# Side-chain changes at a nanobody's interface with a nucleotidyl transferase domain

The starting design is a nanobody modelled with all three of its CDR loops against a bacterial protein containing a polymerase nucleotidyl transferase domain. All structures and binding effects described here are computed, not measured.

Target sequence: MQRSVEEYKERIQNNDYTLFMKQAIIRKLNDFFALQPIEKAWIFGSYSRGEETRKSDMDILVRFDHNANITLFKYAGMVNTLQELLHKKIDLVEEGQLKDFAGESADTDKILIYERRT

Starting nanobody: QVQLQESGGGLVQAGGSLRLSCAASERISRLNLIGWFRQAPGREREFLAQIQILLFTEYYAESVKDRTTISRDNAKNTVYLEMNNLNADDTGIYFCAARRGGSRLREDNVDYWGQGTQVTVSS

Computed backbone of the complex, before any changes:
Amino acid sequence: MQRSVEEYKERIQNNDYTLFMKQAIIRKLNDFFALQPIEKAWIFGSYSRGEETRKSDMDILVRFDHNANITLFKYAGMVNTLQELLHKKIDLVEEGQLKDFAGESADTDKILIYERRT
Amino acid sequence: QVQLQESGGGLVQAGGSLRLSCAASERISRLNLIGWFRQAPGREREFLAQIQILLFTEYYAESVKDRTTISRDNAKNTVYLEMNNLNADDTGIYFCAARRGGSRLREDNVDYWGQGTQVTVSS
Repeated sequence: MQRSVEEYKERIQNNDYTLFMKQAIIRKLNDFFALQPIEKAWIFGSYSRGEETRKSDMDILVRFDHNANITLFKYAGMVNTLQELLHKKIDLVEEGQLKDFAGESADTDKILIYERRT
Repeated sequence: QVQLQESGGGLVQAGGSLRLSCAASERISRLNLIGWFRQAPGREREFLAQIQILLFTEYYAESVKDRTTISRDNAKNTVYLEMNNLNADDTGIYFCAARRGGSRLREDNVDYWGQGTQVTVSS
């Protein structure tokens, strides 16, 4: 599509391949989350701080829809699908499940990347 | 260690405009959250505007939203603040600020501050 080629050229012209790749990952996440019982999702950890390496896990925080009944099988399936889609290890964490320091750090660093429209 | 350097301050006529630059020593895409605060004489430092590079989103303080624009040039690692229709109340020191991660700059959560640049609005 002509628009996609122009966006690609603009990003190369701005000399920031890392930003381009992270934005591509976020678009894939949005497409996936739109098909799930997820109200909101955030990235946190190294990817939110710009400190990630090629081997870094991608830390994702999710808030499931009210009254969503997420089984352990469904949860594991989402993680597996995301890891295949993104070709990286995914740490999918439900809002409120992080303990002590990790929860405080995630709350301060998180970036909202998906919110369901109503 | 990230350094932020403001430029473009000085004396401006009332009704005029300012355009400030903030050059970062690191890629702004890795800092992600960059913005501007100002401190008028005898007052607390106040938030003006921010840009989140990852999502291409901008946020402005309500008091200046109608006459302020924040922008960036990733190739130059620079963020700009433009403000129009200046008046005496806009006199103060303007600070560039950045934070790794997060969604909103607040004075108490900024990771890196610039040195500040003086803007003086004369009548």

Numbering is sequential along each chain, not by an antibody scheme. CDR1 reaches the target's N15, L19 and G50. CDR2 lies across a largely nonpolar surface formed by helical residues L19, K22, Q23 and I26 and strand residue I111. CDR3 meets S48, R49 and E51 and hydrogen-bonds along T108 to K110. Each round makes one change to the working design, the best to that point, and is judged against it.

## CDR2 and the CDR3 backbone

Round 1 is Q52→T, at a CDR2 glutamine that rests against the target's I111. As a result of the change, predicted affinity falls sharply. No reliable placement emerges for the variant; threonine may be too short to reach I111.

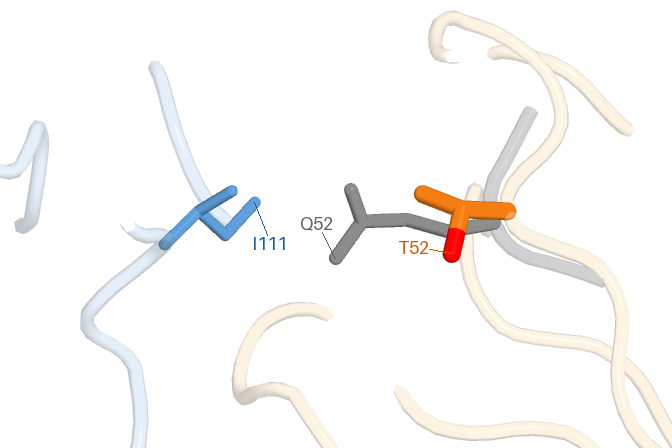
Q52→T near target I111, overlaid on the earlier pose, with the old side chain gray, the new one orange and target residues blue. These views use one predicted model apiece and draw its polar contacts as dashes; the discussion ignores those that don't recur across predictions.

Round 2, L55→A, alters another CDR2 residue touching target I111. With this change, the complex is expected to form far less readily. Its arrangement is uncertain, but a lone methyl group probably leaves too much nonpolar surface uncovered.

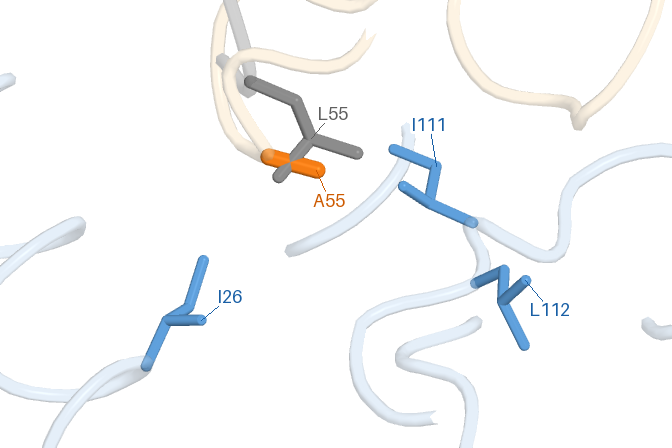
L55→A with target I26, I111 and L112.

Round 3 makes G101→D in CDR3, where the glycine shares a backbone hydrogen bond with target S48. The variant's computed affinity is much lower than the working design's. It finds no dependable binding position, perhaps because the loop has no room here for a side chain.

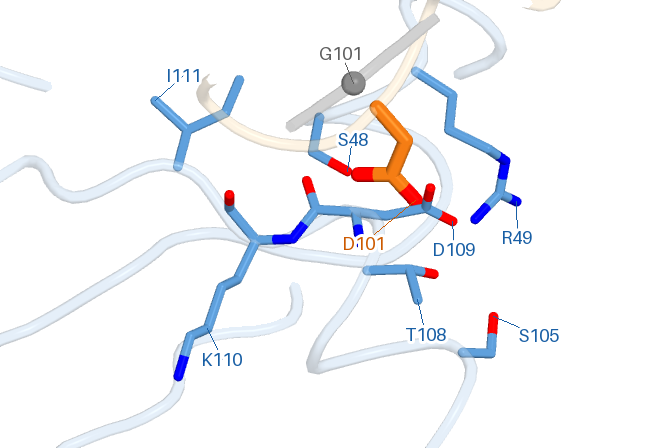
G101→D, overlaid on the earlier pose, among target S48, R49 and T108 to I111.

Round 4, L54→R, replaces a CDR2 leucine that contacts target K22 and I26 while its backbone hydrogen-bonds to Q23. Against the target, this makes for a far worse predicted binder. The complex is poorly defined; a long, positive side chain plausibly suits neither nonpolar I26 nor positive K22.

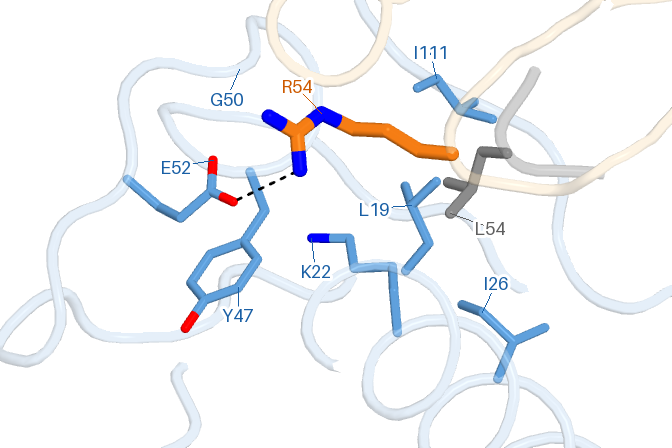
L54→R with target L19, K22, I26 and I111.

Round 5 tries G101→Q at the glycine bonded to target S48. The modelled effect on binding is strongly unfavorable, and no trustworthy placement results. Since glutamine is neutral, charge alone is unlikely to explain round 3. Glycine's small size or backbone freedom would account for both results.

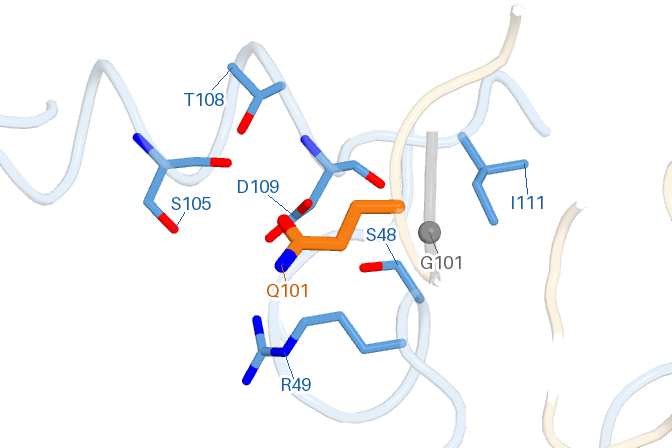
G101→Q, overlaid on the earlier pose, near target S48, R49, T108 and D109.

Round 6 is L54→V, at the leucine lying against target K22 and I26. Predicted affinity drops steeply, and the binding geometry is unresolved. Valine is nonpolar but shorter, so together with round 4 this suggests a site that needs both leucine's reach and its lack of charge.

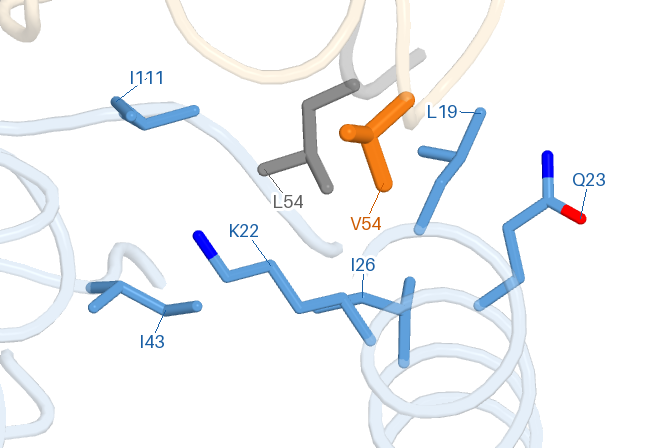
L54→V with target K22, Q23, I26 and I43.

Round 7, F56→M, changes the CDR2 phenylalanine that leans on target L19 and Q23. With methionine here, the complex is predicted to form more readily, and the variant becomes the working design. M56 only grazes Q23, so added contact does not explain the gain. A flexible chain may let the loop settle more easily than the rigid ring does.

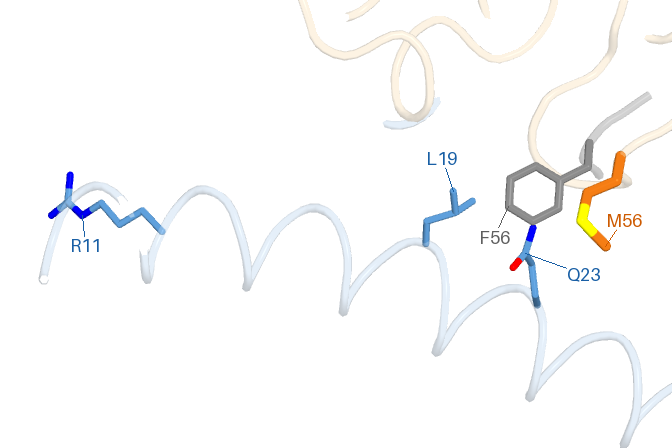
F56→M with target R11, L19 and Q23.

## The polar contacts of CDR3 and CDR1

Round 8 makes R99→W in CDR3. The arginine forms a salt bridge with target D109 and a hydrogen bond to the backbone of T108. Computed affinity is far below that of the working design, and the variant cannot be placed with confidence. Tryptophan is bulky and cannot pair with aspartate's charge, which is the likely cost.

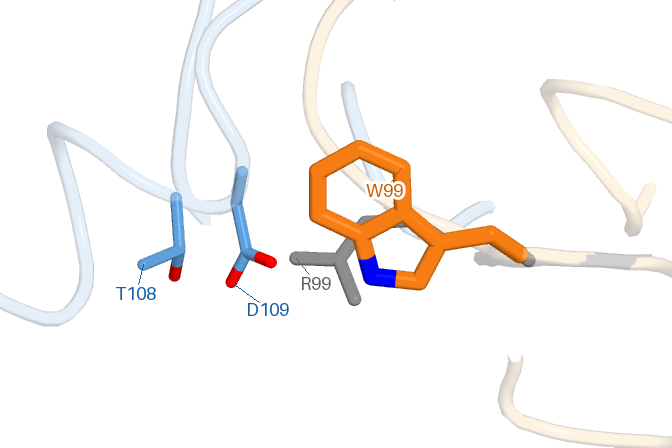
R99→W, overlaid on the earlier pose, beside target T108 and D109.

Round 9, R30→L, replaces a CDR1 arginine that hydrogen-bonds to the backbone of target G50. The change makes for a worse predicted binder. L30 merely brushes target R49, although the binder's N32 gains a hydrogen bond to the backbone of target S48. Arginine's polar tip may suit this spot better than a hydrocarbon does.

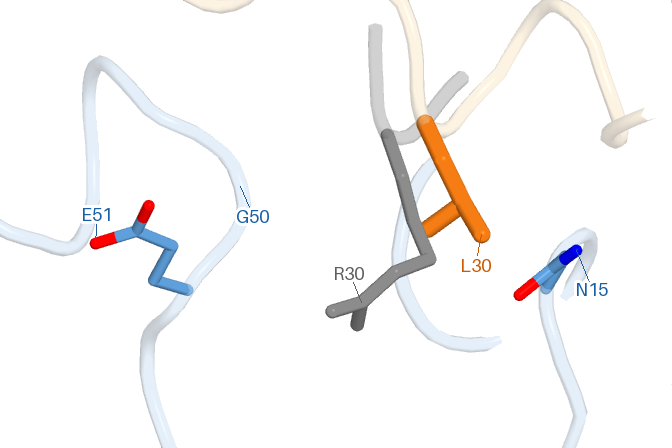
R30→L with target N15, G50 and E51.

Round 10 is G102→L, at a CDR3 glycine whose backbone bonds to that of target D109. Its predicted effect on binding is heavily unfavorable. No convincing arrangement is found, possibly because leucine crowds a place where the two main chains must come close.

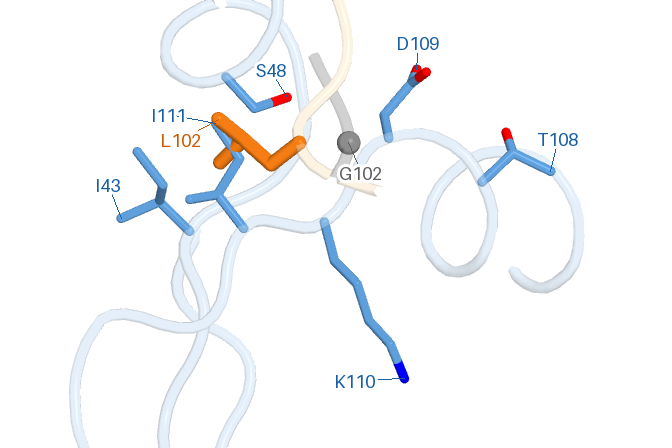
G102→L, overlaid on the earlier pose, near target I43, S48 and T108 to I111.

Round 11, R100→E, reverses the charge of a CDR3 residue lying against target R49. Modelled affinity decreases greatly, leaving the binding position in doubt. Glutamate might seem a natural partner for R49, but it is shorter than arginine and may be repelled by the target's nearby E51.

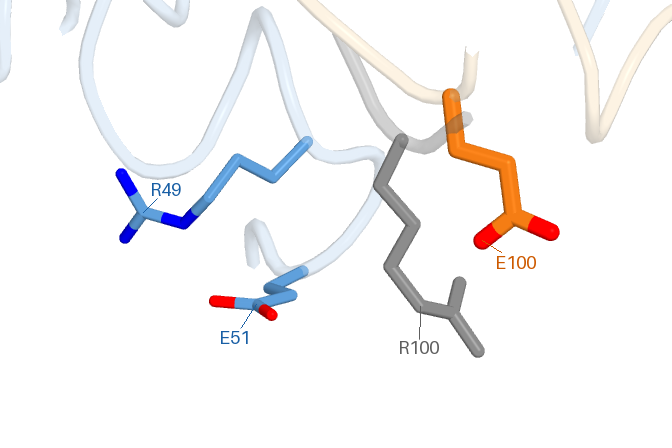
R100→E with target R49 and E51.

## Positions 55 and 30

Round 12 makes L55→I in CDR2, where the leucine touches target I26 and I111 in the working design. The complex is now expected to form more readily, and the change is carried forward alongside M56. I55 keeps the I111 contact, and the binder's N32 gains a hydrogen bond to the backbone of target S48. That bond also appeared in round 9, so it does not by itself ensure a gain. Isoleucine may simply offer the same nonpolar bulk in a better-fitting shape.

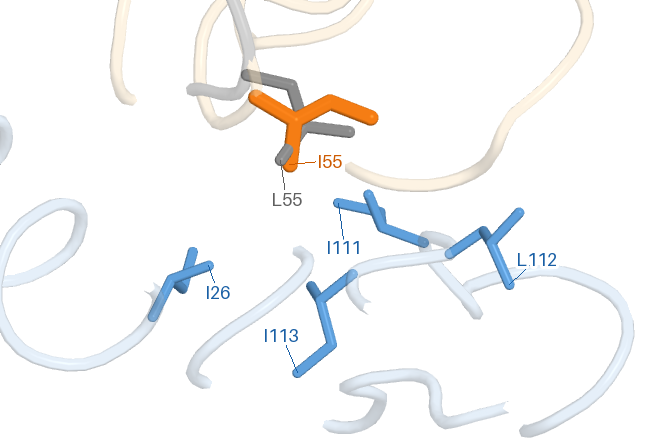
L55→I with target I26, I111, L112 and I113.

Round 13, I55→E, puts an acid in place of the isoleucine contacting target I111. The variant's predicted affinity is much lower. E55 still meets I111, and the binder's N32 and L54 now do too, but its Q52 loses that contact. The hydrogen bonds from binder N32 and S103 to target S48 and K110 also disappear. A charge against this nonpolar surface probably unsettles the surrounding interface.

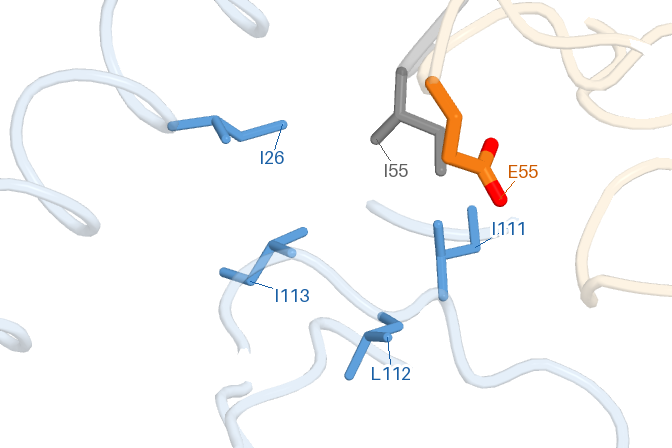
I55→E with target I26 and I111 to I113.

Round 14 is R30→M in CDR1, where the arginine by now only skims target R49 and G50. This makes for a far worse binder in the prediction. Methionine skims the same two residues, so the contacts do not explain the loss. Both replacements at this position remove a positive charge, which may matter near target E51.

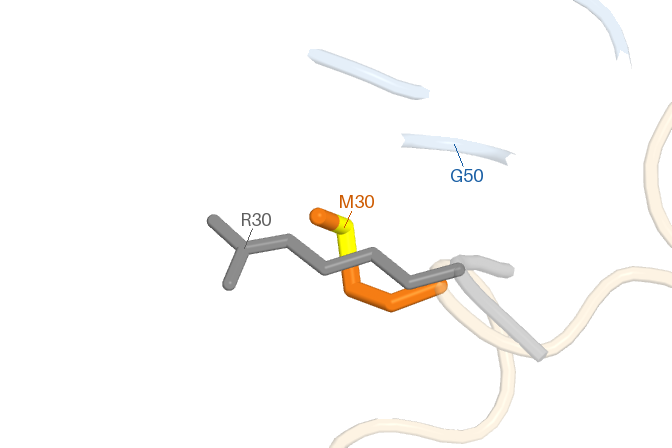
R30→M beside target G50.

Round 15, I55→A, shortens the side chain that meets target I111. The computed effect on binding is strongly unfavorable. A55 makes only glancing contact with target I111 and L112. The backbone hydrogen bond to target Q23 shifts from binder L54 to I53, binder M56 settles against Q23, and binder S103 gains a bond to the L112 backbone. As in round 2, the missing nonpolar bulk is the likely cause, and the new contacts apparently do not compensate.

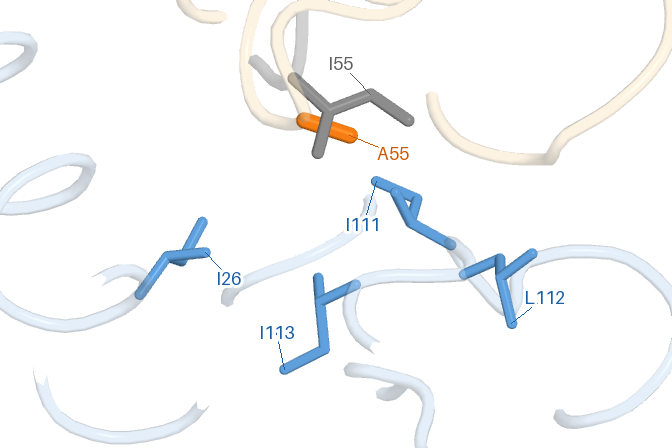
I55→A with target I26, I111, L112 and I113.

## What the target favors

The best design overall is that of round 12, carrying L55→I + F56→M. It is predicted to bind far better than the starting nanobody, and its interface is modelled with confidence.

Final nanobody: QVQLQESGGGLVQAGGSLRLSCAASERISRLNLIGWFRQAPGREREFLAQIQILIMTEYYAESVKDRTTISRDNAKNTVYLEMNNLNADDTGIYFCAARRGGSRLREDNVDYWGQGTQVTVSS

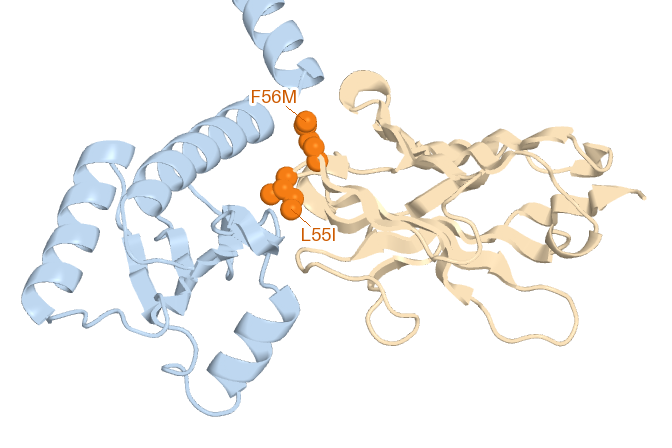
The whole final complex, with the target pale blue, the binder pale orange and the side chains that differ from the start as orange spheres.

The predictions favor a closely fitted, mostly nonpolar CDR2. The binder's I53 covers target L19, its L54 meets K22, I26 and I43, and its Q52 and I55 share I111. Leucine is preferred at 54, isoleucine over leucine at 55, and methionine over phenylalanine at 56. Shortening 52, 54 or 55, or placing a charge at 54 or 55, is best avoided.

In CDR3, the predictions favor R99 for target T108 and D109, R100 against target R49, and glycines at 101 and 102, which let the main chain approach closely. Added side chains at either glycine, tryptophan at 99 and an acid at 100 are all disfavored. Binder S103, N32 and S29, none of them varied, add hydrogen bonds to target K110, S48 and D16, respectively. At position 30 in CDR1, the predictions favor keeping arginine over a nonpolar replacement, even though its direct contact with the target is slight.